# Mutations at an antibody interface with a Vibrio ANR regulator

An arginine stands out on the helical surface of the target, an ANR family transcriptional regulator from Vibrio: tyrosines and carboxylates from the starting antibody's light chain gather around it.

Target sequence: MNTIQVNYLELAQKACESERESHWFQASEYWRAAFNVAATTANQNWAVCRAEYCRARAGMRLSVKREQNESF

Starting Fv: VH: QVQLVQSGAEVKKPGASVKVSCKASGYTFPDYYINWVRQAPGQGLEWMGWIFPIFGVTNYAQKVQGRVTMTADTSTSTAYMDLRSLRSDDTAVYYCARGGVSDGGGSFSSMHVWGQGTTVTVSS VL: DIVMTQTPLSLSVTPGQPASISCKSSQSLLDRFGTNYLYWYLQKPGQPPQLLIYEASNRFSGVPDRFSGSGSGTDFTLKISRVEAEDVGIYYCMQDRLFLITFGQGTKVEIK

Structure prediction before any mutation:
């Protein structure tokens, strides 16, 4: 069955694993996918909040790097 | 070298369907979502949707919801966009573009690698 | 849907002169962490679009420093400090705030 539905918990688990490894942009993308399969408003709200947090963490690393380069 | 190569031009009648392919190379295809963006002659860019290939998760623009299906075949590293019930205002160049990256290497959800485009003409 | 409105829609510039393009969104693109989900693309004649600016103000790799982005929330600006012949094309802003992507109408920049 090639159309097996990926459930929210599997995608959220991959997102959490990515967060623990500090792969923030990848985690944000897993949370985005989890949002699309979430069955409840609570899970949708959680996934969107985590996606934004993870994207901010990815951007925070880039902002620090850009400021360091500009200091030279 | 990262590449997206699309299928050739299509000419269709109203009411038909078209399926455009986008073959990826030079990266880990399942780990990056693919956007589909179209451009009617002399018009601006219009986002149609994206697919995340490893999970098969899709998100479609409301204008094409119900007429479009996006799929991915991870064994051939190929994304597909199937647009049904074609109308004359579906005449456009259709692009695939790679979205974000998988490994946290500092890349964002930006479309910086694009296919060459596929012209679809719908005429009676 | 977040509507993206660009002004002007067309711009004729003398070579070496500055250009400025405005993009306004119908809803804020700023999240609670200070990220603006706003991007600028250039589509040169006969080519696919290419990324210029990500997250409102960051130049993408290889983009000349004559391009700069600014703004926050609903009002954004792309500036070209000295327009060159290779800068002709159609400029688009794009938003990615709510996991649904929309583009502005485009601004055609040409040399007069």
């Amino acid at each position: 069955m090639n159309t097996i539905q990926v459930n929210y918990l599997e995608l959220a688990q991959k997102a959490c694993e990515s967060e623990r490894e500090s792969h923030w942009f990848q985690a944000s993308e897993y949370w985005r996918a989890a949002f699309n399969v979430a069955a409840t408003t609570a899970n949708q709200n959680w996934a969107v909040c985590r996606a934004e947090y993870c994207r901010a963490r990815a951007g925070m690393r880039l902002s620090v790097k850009r400021e360091q380069n500009e200091s030279f | 070298q990262v590449q997206l190569v699309q299928s050739g031009a299509e000419v269709k009648k109203p009411g038909a369907s078209v399926k455009v392919s986008c073959k990826a190379s030079g990266y880990t295809f399942p780990d990056y979502y693919i956007n589909w963006v179209r451009q009617a002659p002399g018009q601006g860019l219009e986002w149609m949707g994206w697919i995340f290939p490893i999970f098969g998760v899709t998100n479609y623009a409301q204008k094409v919801q119900g007429r479009v299906t996006m799929t991915a075949d991870t064994s051939t590293s190929t994304a597909y966009m199937d647009l049904r019930s074609l109308r004359s205002d579906d005449t456009a160049v259709y692009y695939c573009a790679r979205g974000g990256v998988s490994d946290g290497g500092g890349s964002f959800s930006s479309m910086h690698v694009w296919g060459q485009g596929t012209t679809v003409t719908v005429s009676s | 849907d977040i509507v993206m409105t660009q002004t002007p829609l067309s711009l004729s510039v003398t070579p070496g002169q500055p250009a400025s393009i405005s993009c306004k969104s119908s809803q804020s693109l700023l999240d609670r962490f200070g990220t603006n989900y706003l991007y600028w693309y250039l589509q040169k004649p006969g080519q696919p679009p290419q990324l210029l600016i990500y997250e409102a103000s960051n130049r993408f790799s290889g983009v000349p420093d004559r391009f700069s982005g600014s703004g926050s929330g609903t009002d954004f600006t792309l500036k070209i400090s000295r327009v060159e012949a290779e800068d002709v094309g159609i400029y688009y802003c794009m938003q990615d705030r709510l996991f649904l992507i929309t583009f502005g109408q485009g601004t055609k920049v040409e040399i007069k």

That residue is Arg55. Target residues carry no prefix, while H: and L: mark the binder's heavy and light chains, each numbered sequentially. None of these binders has been made or assayed; all structures and binding effects are predictions. Each design is built from, and compared with, the best design so far, and its mutations carry forward only where stated.

## The CDR3 loops and neighboring aromatics

H:G99R + H:G104D + L:F99T is predicted to stabilize the complex and is carried forward. Neither glycine has a steady partner, whereas H:Arg99 forms a salt bridge with Glu29, despite nearby Arg32 and Arg55, and H:Asp104 makes a backbone hydrogen bond with Lys65. L:Thr99 trades the phenylalanine's Arg32 and Val48 contacts for Phe35. The individual contributions cannot be separated.

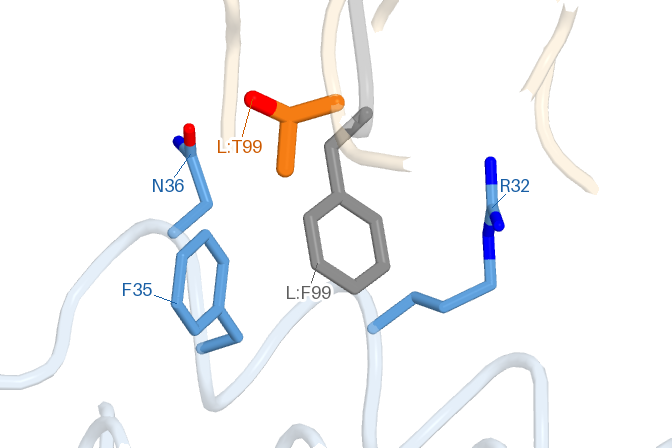
L:F99T near Arg32, Phe35 and Asn36, with the old binder overlaid on the new pose (old side chain gray, new orange, target blue). Each close-up shows one of several predicted models, with close polar atoms joined by dashes; only those that persist from model to model count as bonds in the text.

H:F52A + H:N59D + H:F108Y ranks far lower. Alanine gives up the contacts of H:Phe52 with Leu11, Tyr30 and Ala33, probably leaving a hydrophobic patch uncovered. H:Asp59 loosens the contact with Asn36, and H:Tyr108 only grazes Phe25 and Leu62, so the cost may be shared.

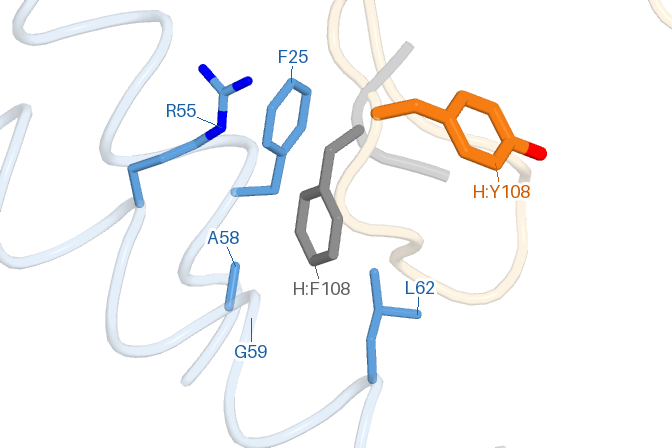
H:F108Y beside Phe25, Ala58, Gly59 and Leu62.

With H:Y33W + H:V101S + H:F108Y, the ranking is essentially unchanged. Tryptophan loses the tyrosine's hydrogen bonds to the Glu29 and Ala33 backbone but lies against Arg32 and Ala33, which may compensate. H:Ser101 still meets Phe25, while H:Tyr108 retains only Leu62.

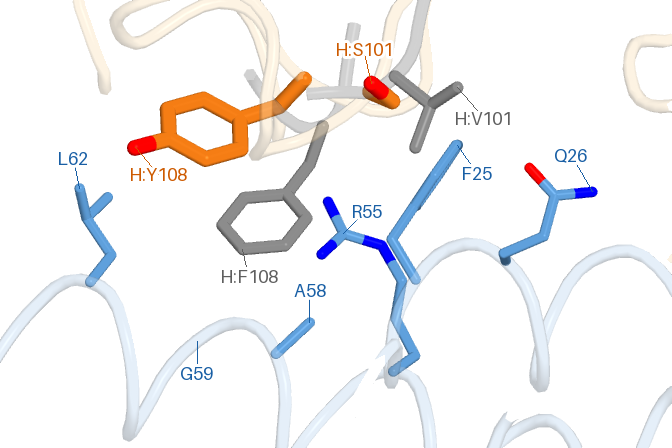
H:F108Y and H:V101S near Phe25, Gln26 and Leu62.

H:D103P + H:G106S + L:D96E also ranks about level. Position H:103 has no steady partner either way, and H:Ser106 merely brushes the surface around Leu62. The longer L:Glu96 loses the aspartate's salt bridge and backbone hydrogen bond with Arg32; the contacts do not explain why this is tolerated.

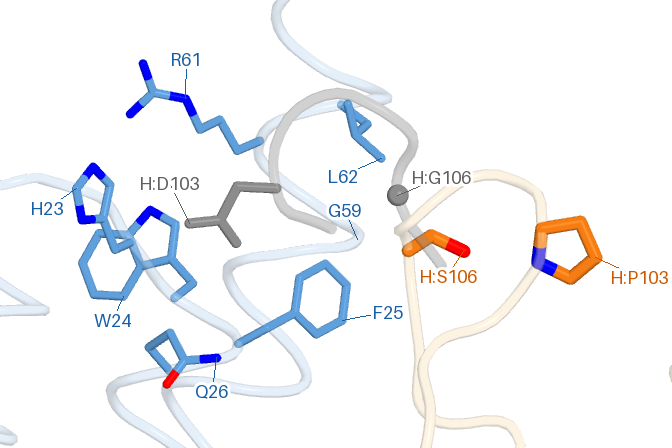
H:G106S and H:D103P near His23, Phe25, Gly59 and Leu62.

## CDR-H2 and the surface around Tyr30

No clear change in rank follows H:F52I + H:G106L + L:Y37F. H:Ile52 keeps only Tyr30, but H:Trp50 picks up Ala33 and H:Val57 reaches Leu11, so neighbors may cover what the ring vacates. L:Phe37 moves from Arg55 to Arg32, and H:Leu106, like glycine, scarcely reaches Leu62.

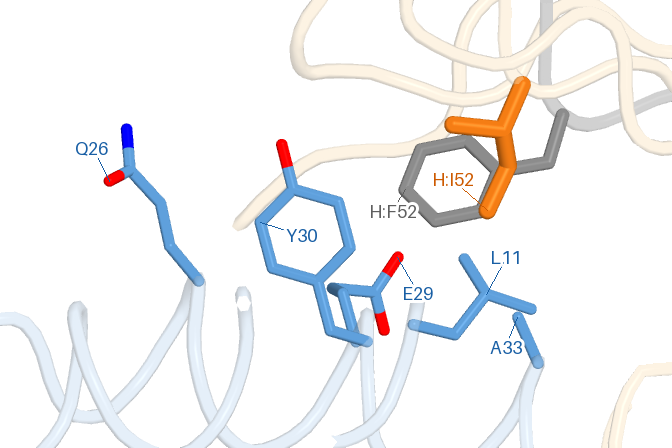
H:F52I facing Leu11, Tyr30 and Ala33.

H:F52Y + L:Y54D is predicted to leave stability much the same. H:Tyr52 preserves ring contacts with Tyr30 and Ala33, exchanges Leu11 for Glu29, and hydrogen bonds to Gln26, suggesting room for a hydroxyl. The framework mutation removes only a glancing contact with Arg66.

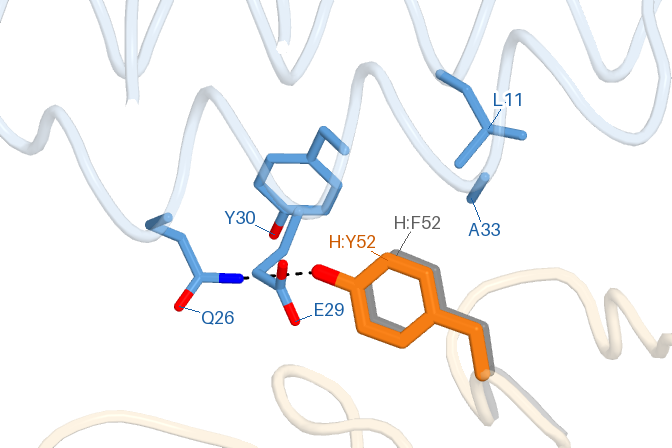
H:F52Y among Gln26, Glu29, Tyr30 and Ala33.

H:Y32G + H:I54L + H:G105L ranks higher and becomes the best design so far. H:Leu105 makes a nonpolar contact with Leu62, which glycine only skims. H:Gly32 drops a faint Gln26 contact, H:Leu54 leaves Lys14 to graze Tyr30, and H:Val101 gains a backbone-to-backbone hydrogen bond with Gln26. Either added packing or loop adjustment could be responsible.

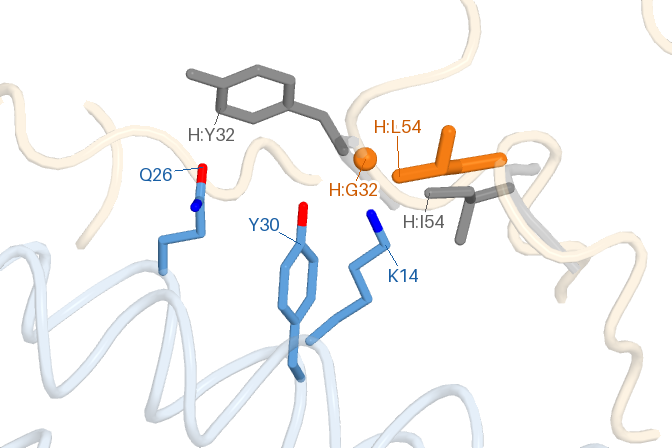
H:I54L and H:Y32G near Lys14, Gln26 and Tyr30.

## The CDR1 rings and their surroundings

H:V57S + L:F33G is predicted to destabilize the complex greatly. L:Phe33 spans Glu52, Tyr53 and Ala56, a surface glycine has no side chain to cover. H:Ser57 also gives up the valine's contact with Asn7. Lost packing is the likely cause, apparently outweighing new contacts between L:Arg32 and Glu52.

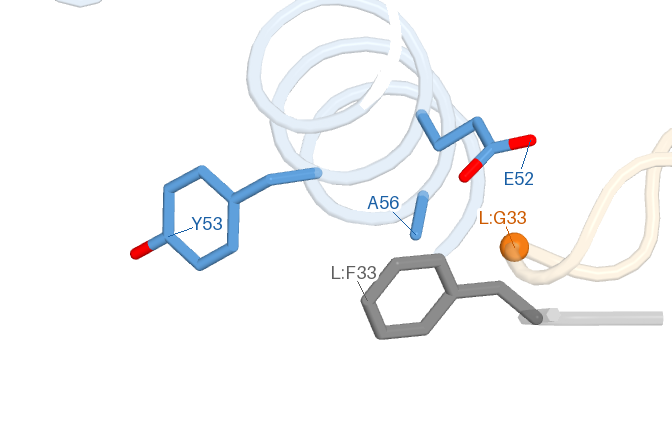
L:F33G opposite Glu52, Tyr53 and Ala56.

H:Y33F + L:R97S ranks higher, and both mutations are kept. Without the hydroxyl, H:Phe33 loses its hydrogen bonds to the target backbone but rests against Arg32 as well as Glu29 and Ala33. L:Ser97 keeps a backbone hydrogen bond with Arg32 while surrendering the Glu52 salt bridge. Better seating of the ring may outweigh these polar losses.

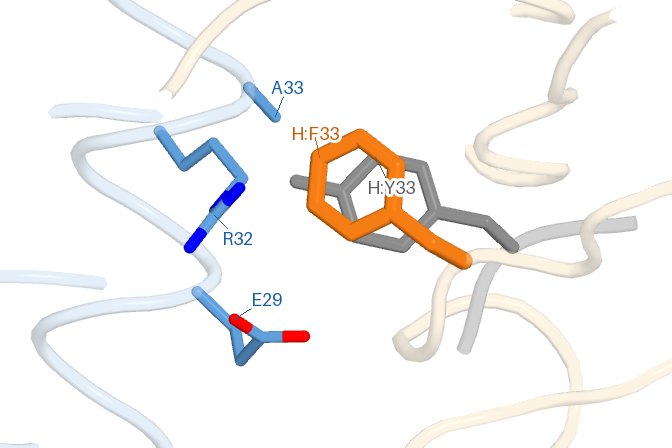
H:Y33F against Glu29, Arg32 and Ala33.

The ranking falls sharply with H:L54Q + H:S109V + L:S97E. H:Gln54 replaces packing against Lys14 with a hydrogen bond. H:Val109 meets Phe25 but loses the backbone hydrogen bond with Arg55, and L:Glu97 loses that with Arg32. The new carboxylate might also repel Glu52, although a shift in the pose makes attribution uncertain.

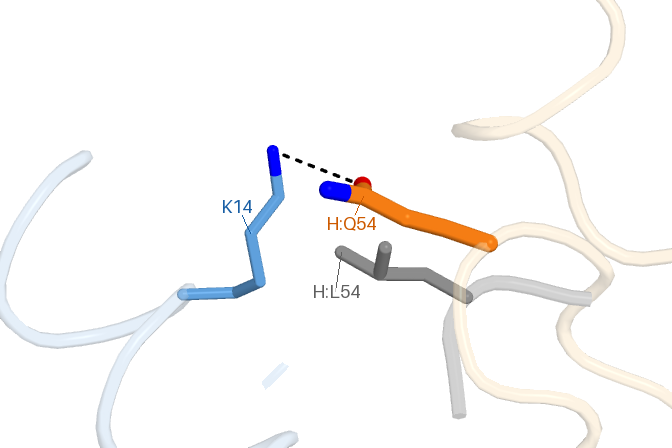
H:L54Q beside Lys14, with the old binder overlaid on the new pose.

H:D31L + H:F55N + L:R32H also ranks far lower. Leucine touches Gln26 and Tyr30 without the aspartate's hydrogen bonds. The smaller H:Asn55 retains Leu11 but not Asn7 or Glu10. L:His32, probably uncharged, reduces the Glu52 salt bridge to a hydrogen bond and leaves Cys49. Any of these losses could contribute.

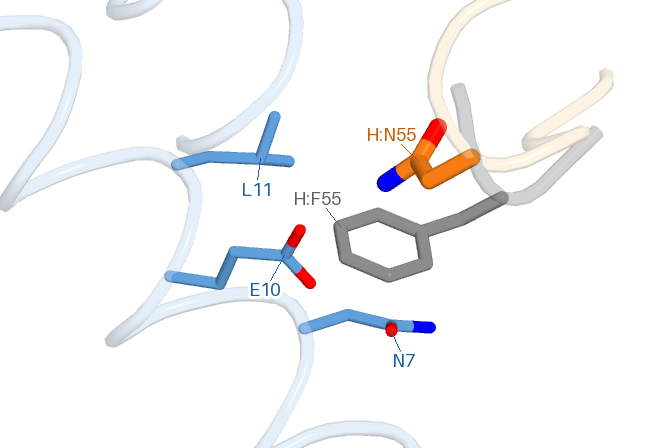
H:F55N near Asn7, Glu10 and Leu11.

L:Y37L + L:S97K ranks alongside the best design so far. Neither new residue holds a steady contact, so the tyrosine's packing against Arg55 and the serine's backbone hydrogen bond with Arg32 disappear. New contacts from L:Thr99 to Arg32 and Asn36 may offset this.

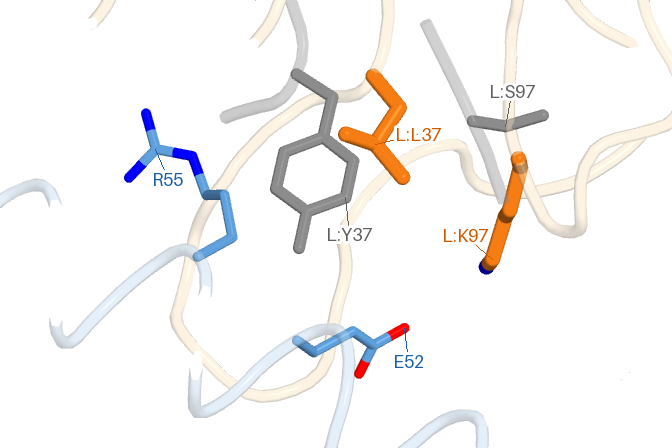
L:Y37L and L:S97K with Glu52 and Arg55.

A large destabilization is predicted for H:F33W + H:F108Y. H:Trp33 keeps Arg32 and Ala33 and exchanges packing against Glu29 for a hydrogen bond, while H:Tyr108 adds Leu62. H:Asp31 loses contacts with Gln26 and Tyr30, perhaps because the larger ring disturbs CDR-H1. The same two residues are tolerated earlier alongside H:V101S, so their effect appears to depend on context.

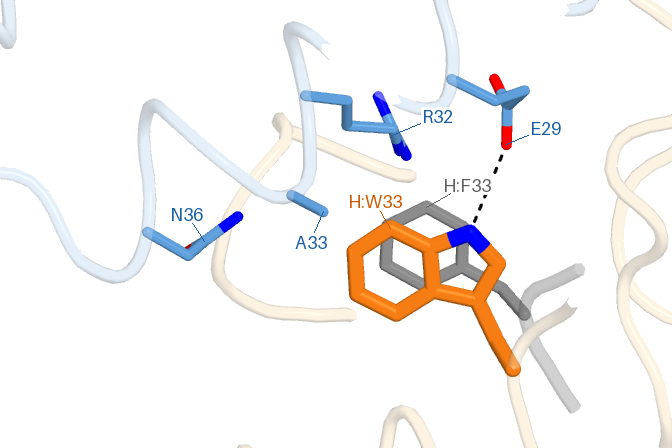
H:F33W among Glu29, Arg32, Ala33 and Asn36.

H:F33A + L:R32I + L:N58V ranks lower. Of the ring's contacts, alanine retains only a trace of Glu29, and isoleucine cannot form the Glu52 salt bridge. L:Val58 adds just a slight touch on Arg66. H:Trp50 now reaches Arg32, possibly cushioning the loss.

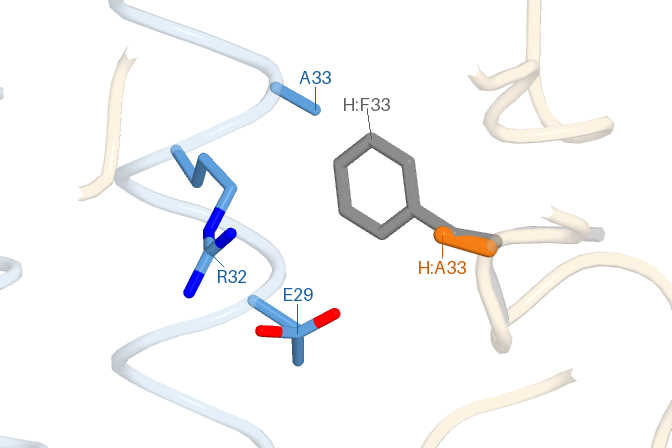
H:F33A facing Glu29, Arg32 and Ala33.

## CDR-H3 and the surface from Glu52 to Leu62

H:R99Y + H:L105S + H:S109G makes little difference to the ranking. Tyrosine keeps Phe25 but loses the Glu29 salt bridge, H:Ser105 releases Leu62, and H:Gly109 loses the backbone hydrogen bond with Arg55. Removing a positive charge near Arg32 and Arg55 may balance these losses.

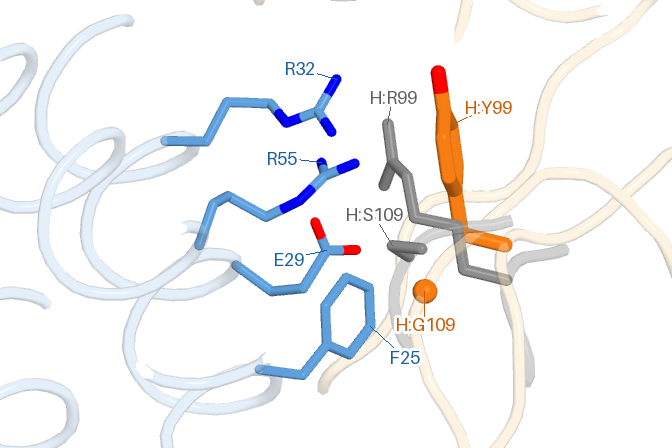
H:R99Y and H:S109G near Phe25, Glu29, Arg32 and Arg55.

H:L105E + L:F33Y + L:Y37Q is predicted to be roughly neutral. L:Tyr33 covers Glu52, Tyr53 and Ala56 as phenylalanine does, and L:Gln37 still lies against Arg55. H:Glu105 loses Leu62, again suggesting that this contact is dispensable.

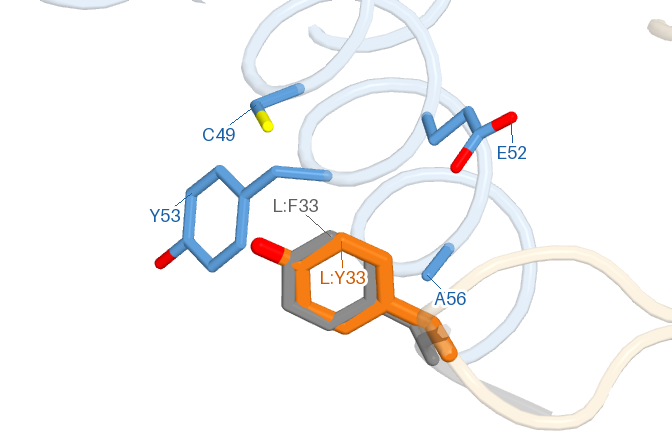
L:F33Y beside Cys49, Glu52, Tyr53 and Ala56.

## The whole interface

The best design overall carries H:Y32G + H:Y33F + H:I54L + H:G99R + H:G104D + H:G105L + L:R97S + L:F99T. It ranks far higher than the start, and its interface is predicted with confidence.

Final Fv: VH: QVQLVQSGAEVKKPGASVKVSCKASGYTFPDGFINWVRQAPGQGLEWMGWIFPLFGVTNYAQKVQGRVTMTADTSTSTAYMDLRSLRSDDTAVYYCARRGVSDDLGSFSSMHVWGQGTTVTVSS VL: DIVMTQTPLSLSVTPGQPASISCKSSQSLLDRFGTNYLYWYLQKPGQPPQLLIYEASNRFSGVPDRFSGSGSGTDFTLKISRVEAEDVGIYYCMQDSLTLITFGQGTKVEIK

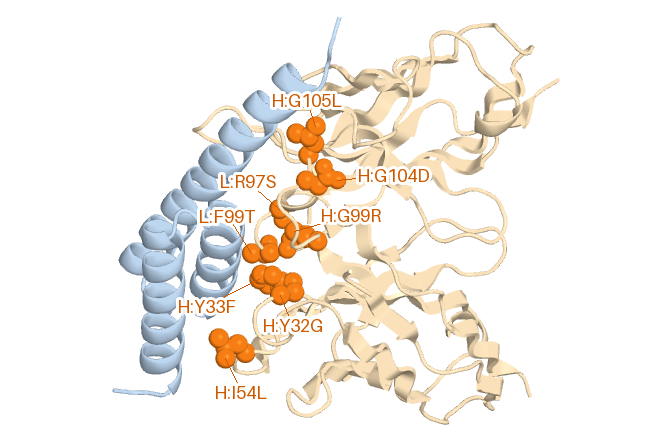
The final complex, with the target pale blue, the binder pale orange and side chains that differ from the start as orange spheres.

The predictions favor aromatic coverage of the target's helices, although every design combines mutations and single-position preferences remain inferences. Phenylalanine suits H:33, over Glu29, Arg32 and Ala33, and H:55, over Asn7, Glu10 and Leu11. Position H:52 accepts phenylalanine, tyrosine or isoleucine against Tyr30, and L:33 accepts phenylalanine or tyrosine against Tyr53. Among polar contacts, the predictions favor hydrogen bonds from H:Asp31 to Gln26 and Tyr30, and a positive charge at L:32 facing Glu52.

Positions H:99, H:105 and L:37 appear more permissive. The changes to avoid, judging from the lower-ranked designs, are shrinking the main rings to alanine, glycine or asparagine, removing the charge of L:Arg32, and possibly placing an acid at L:97.